Side-chain recognition between a minibinder and a DUF2267 protein

The target is a bacterial protein containing a DUF2267 domain. Its site is a largely helical surface where nonpolar side chains lie among charged ones.

Target sequence: MRGEIQRGRIAMDDQAFFHEVSERVACDMRRAEALTFAVFQELRDRITPKEANDVAAQLPKRLKMMWMSLDRPNRQVRRVHMQEFIGEVRRMAGLADDAEAERAVAAVFAALQKLLGSPSGQEGEAWDIMSQLPKDLKKLWMEAGRKSGGPSGTQFGA

Starting binder, a 90-residue minibinder: HETPKEFVSRYRWLFNMVLRALGIEVPEVKEQVEKFNKKLEEVLEELEKIKDEEELEEYKEEMEDELEEEFMKQLEKAREAYEKYMEKAR

Predicted complex (target, then binder):
Amino acid sequence: MRGEIQRGRIAMDDQAFFHEVSERVACDMRRAEALTFAVFQELRDRITPKEANDVAAQLPKRLKMMWMSLDRPNRQVRRVHMQEFIGEVRRMAGLADDAEAERAVAAVFAALQKLLGSPSGQEGEAWDIMSQLPKDLKKLWMEAGRKSGGPSGTQFGA
Amino acid sequence: HETPKEFVSRYRWLFNMVLRALGIEVPEVKEQVEKFNKKLEEVLEELEKIKDEEELEEYKEEMEDELEEEFMKQLEKAREAYEKYMEKAR
């Protein structure tokens, strides 16, 4: 257990989450919130209702409010290729191209892994979400997490 | 350091952003927007009475529970109002 992860009882709040997204995308906080919501909408279509409830229980207030706002009684789990996932995020967020949308998705994935990861790094809702993703999205999830694991991500030495 | 106005502004923006993203930000749900805004003004008024920084941060945490409840309540009502409007437009 790392004591600094539990600074005063909370590991990561919604402000820190949105800040992480905003830094990775190079956008303001309002845009980070909108991008997060767009990714949440598409992500919810790929996980079971049980997993969605488990995720909600781990979310800080505004993220939980976003996540829960996507509940619908008739929602069905859909298997959708990465291209459709990226395309829907691009459309909802009004992004210029698929590359920008992929970066936004990766940023939200990285922030989610920081938020939902267990102290051990193997258990937790982050792992459960990743396990339900199709192969191409799982690869993107893993690559996003690799960049967030190091002190400077892709940088070596300082 | 986040002021009381900045604190409530985050939630005001969130509610409107969610309505817009869901495609239900229309005149027919203005009552729900107004009720959520009224709750935000009540929270702002109470936060502005608090001078001690530690007490202010603790109260913000308590208010987040109340804001979540009101947010979900007004969102559900907005969805119902939108659905009723769409049924009449058919």

The binder's first helix lies against target Ala34, Phe37, Met65 and Met66, with Arg30, Glu33 and Arg62 alongside. Its third helix runs past target Lys61, Lys64, Met65, Met68 and Ser69. All structures and binding changes here are computed predictions, not measurements. Each trial mutates the running best, initially the starting binder.

A first look at R10A, M17D, L67I and E68K suggests that they badly hurt predicted binding. No reliable complex emerges, so only the old contacts offer clues. Binder Arg10 pairs with target Asp14, Met17 rests on target Ala34 and Phe37, and Glu68 forms salt bridges with target Lys61 and Lys64; binder Leu67 is peripheral. Placing a carboxylate on a nonpolar patch and a lysine beside two lysines could each be costly.

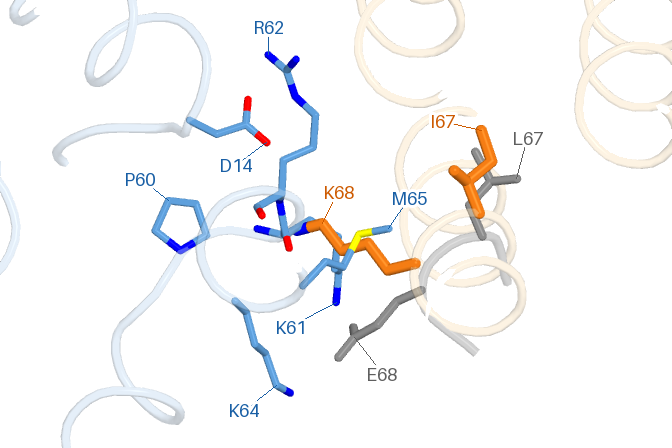
E68K and L67I, overlaid on the earlier pose near target Lys61, Lys64 and Met65, with old side chains gray, new ones orange and target residues blue. The close-ups each come from a single predicted structure, whose polar contacts are dashed; the text counts only contacts that most of the models share.

For the variant with L22I, E68T, F71Y and L75P, we would expect much weaker binding than the running best's. The model cannot place it with confidence. Threonine cannot replace the salt bridges of binder Glu68, and proline may distort the third helix where Leu75 meets target Ser69. The other two mutations alter side chains lying on target Phe37 and Met65, so the blame cannot be apportioned.

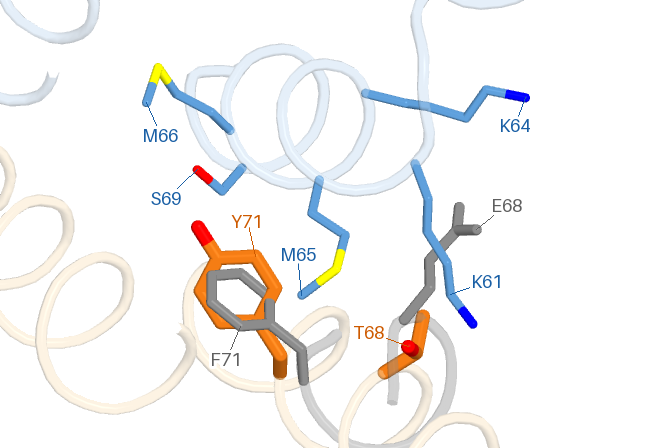
E68T and F71Y near target Lys61, Lys64, Met65 and Ser69.

With A21G and R79K, predicted binding is up, and this variant becomes the running best. Binder Lys79 keeps the arginine's hydrogen bond to the backbone of target Ser69. Gly21 only grazes target Phe37 and Gln41, where alanine leaned on the ring, while binder Met17 gains contact with target Met66. Removing the methyl group may let the helix settle differently, although neither mutation is tested alone.

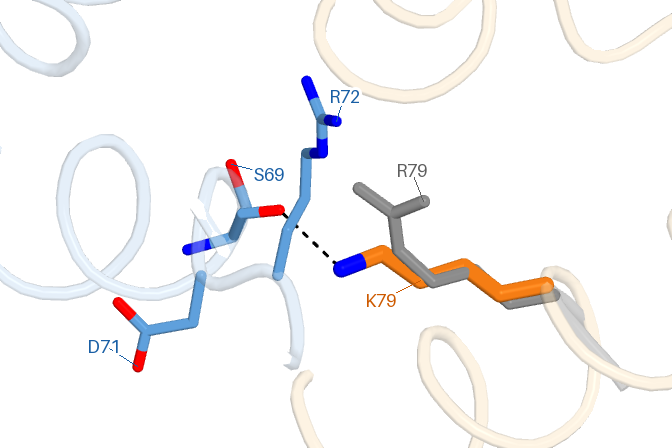
R79K beside target Ser69, Asp71 and Arg72.

If the binder takes on M17I, G21R, L67M and M72L, its engagement with the target will likely be severely impaired. Binder Arg21 reaches target Phe37 and the backbone of Met92, and Leu72 keeps the contact with target Met68, while position 67 stays marginal. Ile17, however, loses the methionine's hold on target Glu33, Ala34, Phe37 and Met66. A shorter side chain, branched next to the backbone, may fit that patch poorly.

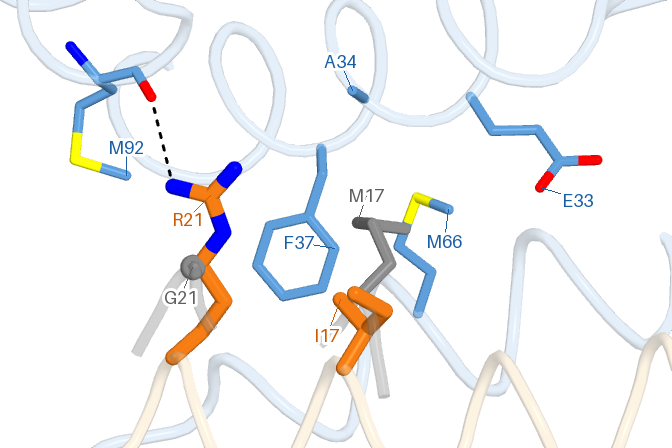
G21R and M17I with target Ala34, Phe37, Met66 and Met92.

R10T together with V18I appears to hurt predicted binding. Binder Thr10 still touches target Arg62 but gives up Gln15. Ile18 extends from target Phe37 to Met66 and Ser69, while binder Met17 loses its own contact with Met66. The larger side chain may be crowding its neighbor, so added contacts need not mean a better fit.

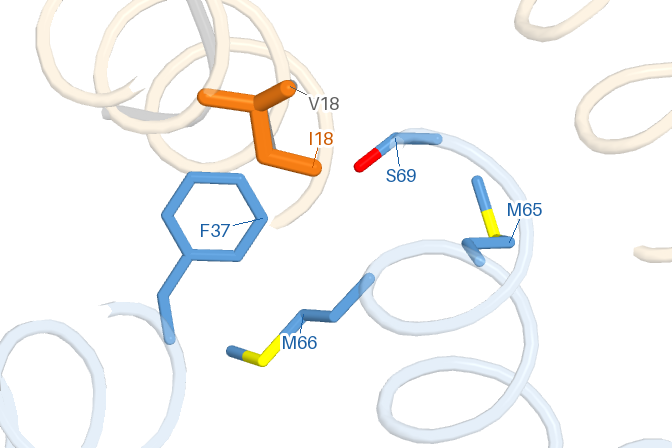
V18I among target Phe37, Met66 and Ser69.

We would expect the M17L and V18L variant to bind more weakly than the running best. Binder Leu17 retains target Glu33, Ala34 and Phe37 but not Met66, which Leu18 now reaches along with Ser69. This repeats the exchange seen with isoleucine at position 18, and hints that extra bulk there is unhelpful.

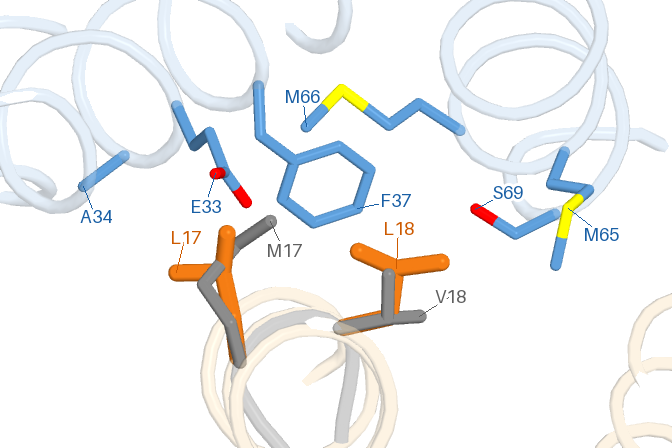
M17L and V18L against target Ala34, Phe37, Met66 and Ser69.

The prediction for M17Y with F71M is that binding is sharply down. The variant has no dependable docked structure. A rigid tyrosine ring may not fit where binder Met17 lies between target Ala34, Phe37 and Met66, and position 71 simultaneously loses the aromatic face that covered target Met65.

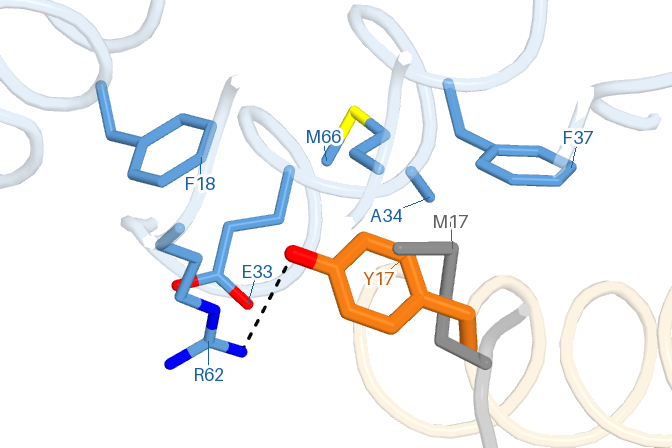
M17Y near target Ala34, Phe37 and Met66.

Should the binder acquire Y11K and W13Y, its engagement will likely be greatly impaired. Its placement becomes uncertain. Binder Tyr11 lies on target Arg62 and Met65, and lysine would replace that ring with a positive charge beside the arginine. Binder Trp13 lies on target Arg30 and hydrogen-bonds to Glu33; this trial alone cannot show how a smaller ring fares there.

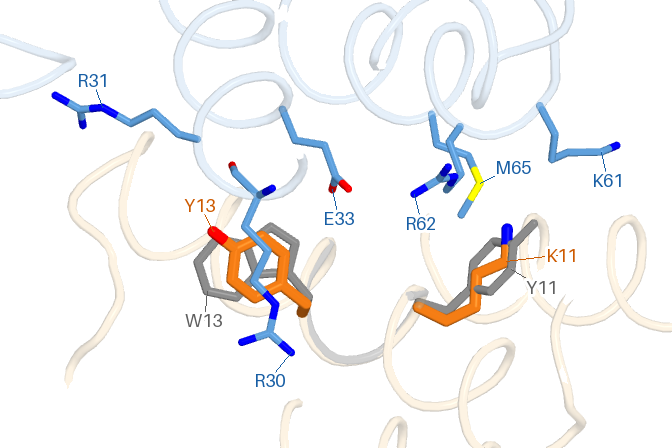
W13Y and Y11K, overlaid on the earlier pose near target Arg30, Glu33, Arg62 and Met65.

Y11Q with M17N seems to do serious harm to predicted binding. Again no convincing complex forms. Both mutations put polar amides where binder side chains covered nonpolar surface, at target Met65 and around target Phe37. Burying an amide without hydrogen-bond partners is costly, which may account for the loss.

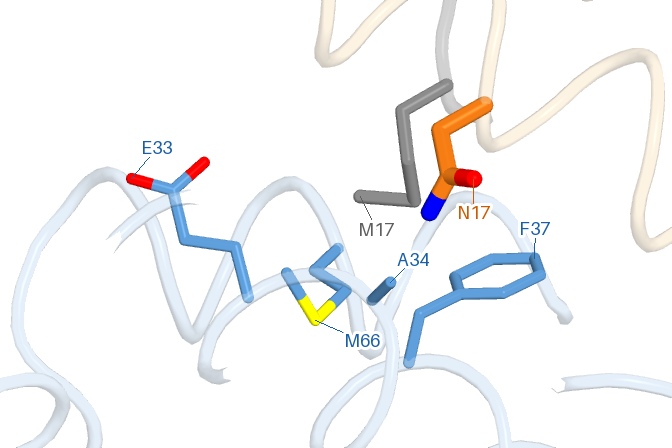
M17N facing target Glu33, Ala34, Phe37 and Met66.

For the W13Y and F36Y variant, expected binding is stronger than the running best's, and both mutations are carried forward. Binder Tyr13 lies against target Arg30 and Glu33, exchanging the tryptophan's hydrogen bond to Glu33 for one to the backbone of Arg30. Position 36, in the binder's second helix, makes no lasting target contact, so Tyr13 is the likelier contributor, though this is unproven. Its acceptance here points to Y11K as the main liability in the earlier pairing.

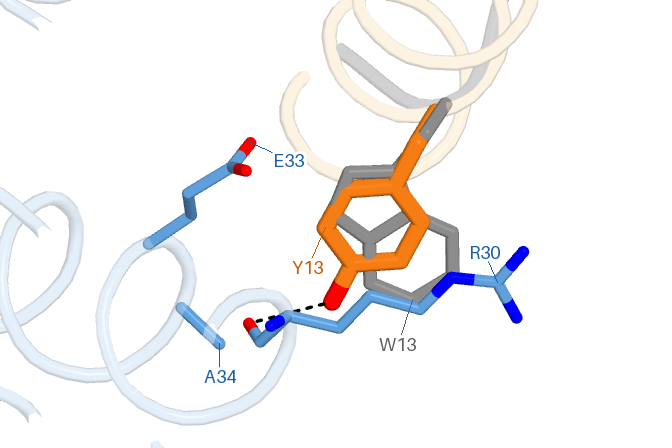
W13Y beside target Arg30, Glu33 and Ala34.

With E2D and M17A, predicted binding is steeply down. Binder Glu2, in a loop, only brushes target Gln15, so aspartate has little to lose. Ala17 no longer reaches target Ala34, Phe37 or Met66, and probably leaves a gap. A further hydrogen bond from binder Tyr13 to target Arg30 and a contact from binder Val18 to target Ser69 do not compensate.

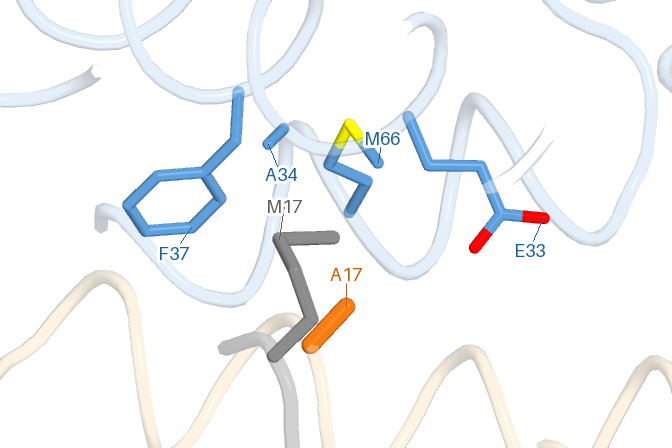
M17A opposite target Ala34, Phe37 and Met66.

If the binder takes on R10M, L14F, E68R and L75M, its engagement will likely be heavily impaired. The model finds no trustworthy arrangement. Binder Arg68 would face target Lys61 and Lys64 with the same charge, and Phe14 may crowd the space that leucine fills among target Arg62, Met65 and Met66. The methionines also alter contacts with target Gln15, Arg62 and Ser69, leaving the cause unresolved.

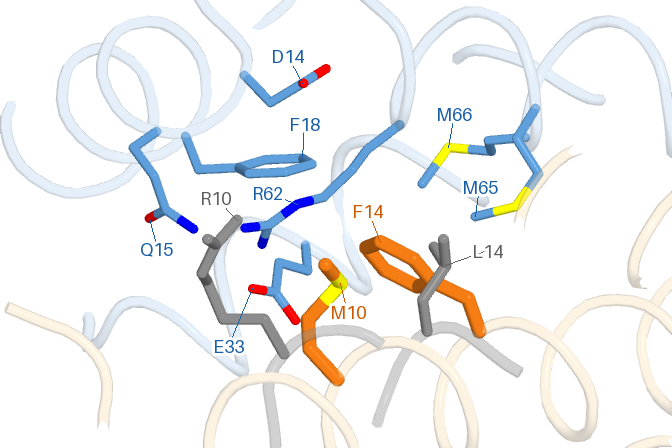
L14F and R10M near target Gln15, Arg62, Met65 and Met66.

E68L with F71M looks very damaging to predicted binding. The binding mode cannot be established. Leucine at binder position 68 could cover target Met65 but cannot pair with Lys61 or Lys64, and the ring at binder position 71 disappears as well. Both mutations weaken plausible anchors on the third helix.

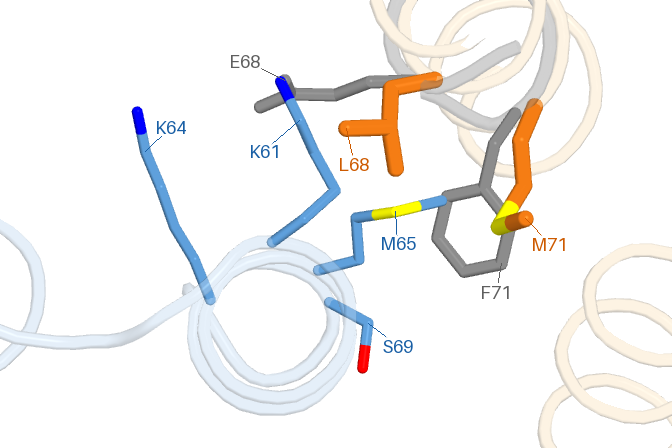
E68L and F71M, overlaid on the earlier pose by target Lys61, Lys64 and Met65.

For L14K with F71Y, we would expect binding far weaker than the running best's. No well-defined complex results. Binder Lys14 would bring a positive charge against target Arg62 and two methionines, while Tyr71 adds a hydroxyl near target Met65. Repulsion and the burial of polar groups are both plausible costs.

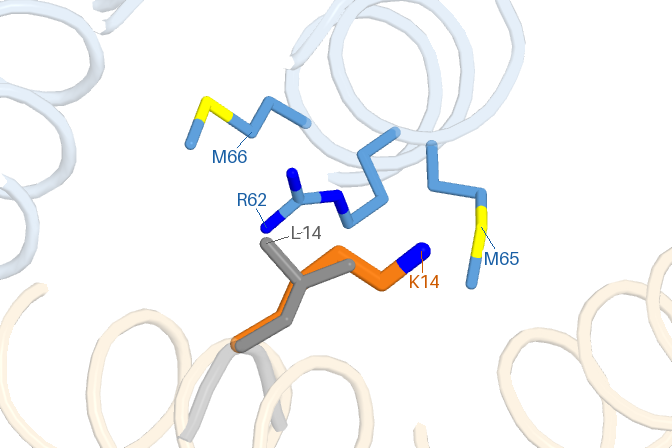
L14K, overlaid on the earlier pose among target Arg62, Met65 and Met66.

The prediction for R10D, M17L, Y59K and E76K is that binding is up, and all four enter the running best. Binder Arg10 sat close to the like-charged target Arg62, whereas Asp10 forms salt bridges with both Arg62 and Arg30, despite the nearby target Glu33. Binder Leu17 covers target Glu33, Ala34 and Phe37 while releasing Met66, and Val18 gains target Ser69. The two new lysines make no persistent target contact. The charge reversal at position 10 is the most attractive explanation, but it is not isolated.

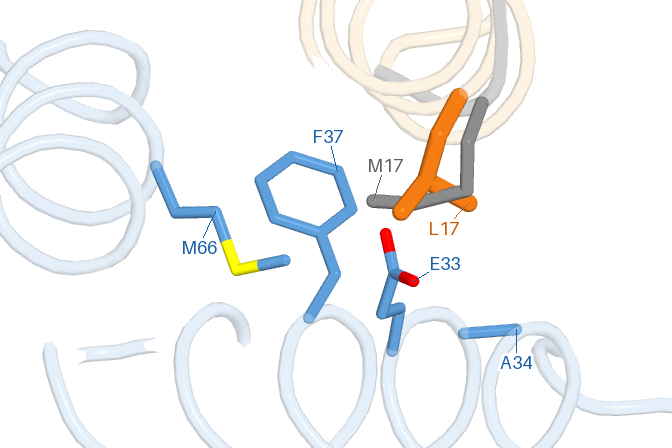
M17L with target Glu33, Ala34, Phe37 and Met66.

If the binder takes on Y13F and L14N, its engagement will likely be preserved, and the running best stays unchanged. Binder Phe13 keeps the contacts with target Arg30 and Glu33 without the hydrogen bond. Asn14 leaves target Met65 and Met66 but hydrogen-bonds to the backbone of Arg62. Binder Val18 and Phe71 pick up target Met66 and Ser69, respectively, while Gly21 loses a backbone hydrogen bond it has come to make with target Gln41. These gains and losses may roughly cancel.

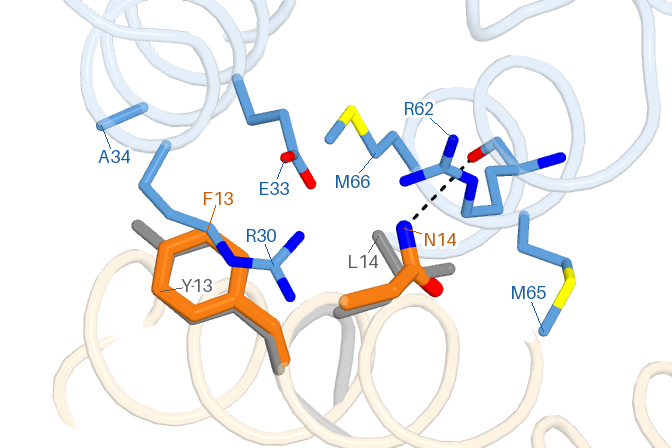
L14N and Y13F near target Arg30, Glu33, Arg62 and Met65.

G21P with L75M seems to hurt predicted binding, so neither is kept. Binder Pro21 touches target Phe37 but gives up the backbone hydrogen bond to Gln41, and neighboring Leu22 loses Phe37, perhaps because proline disturbs the helix. Binder Met75 only skims target Ser69, although Phe71 now reaches it.

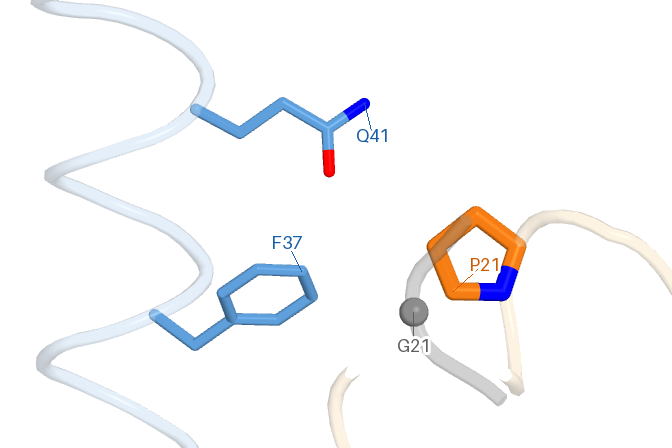
G21P beside target Phe37 and Gln41.

The best design overall carries R10D, W13Y, M17L, A21G, F36Y, Y59K, E76K and R79K. It is predicted to bind far better than the starting binder, with a confidently modelled interface.

Final binder: HETPKEFVSDYRYLFNLVLRGLGIEVPEVKEQVEKYNKKLEEVLEELEKIKDEEELEEKKEEMEDELEEEFMKQLKKAKEAYEKYMEKAR

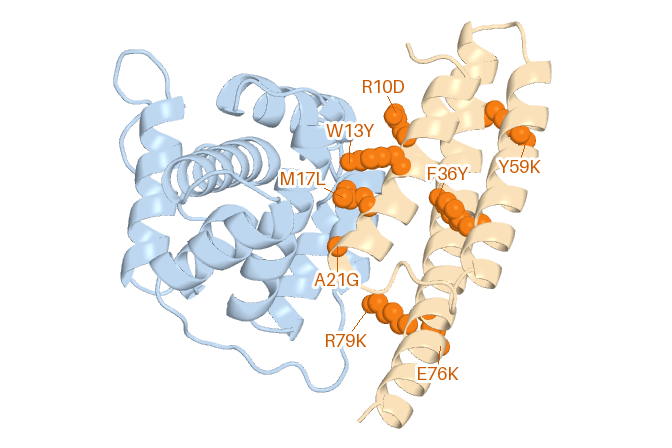
The whole final complex, with the target pale blue, the binder pale orange and side chains that differ from the start shown as orange spheres.

For this target, the predictions favor a nonpolar center flanked by acidic side chains, although the grouped mutations make each individual preference an inference. On the binder's first helix, position 17 suits leucine or methionine against target Ala34 and Phe37; variants with small, polar, aromatic or beta-branched residues there all fare much worse. Beside it, the predictions favor valine over larger residues at 18 and glycine at 21. They favor aspartate at 10, between target Arg30 and Arg62, and aromatic rings at 11 and 13, where the Tyr13 hydroxyl may be dispensable. Position 14 accepts leucine or, alongside Phe13, asparagine, but variants with lysine or phenylalanine there do poorly.

On the third helix, the predictions favor glutamate at 68, joining binder Asp65 opposite the target's lysines, and phenylalanine at 71 over target Met65. Binder Leu75 and Lys79 complete the interface at target Ser69. The changes to avoid are new positive charges facing target Lys61, Arg62 or Lys64, proline in the contacting helices, and loss of nonpolar cover on target Phe37.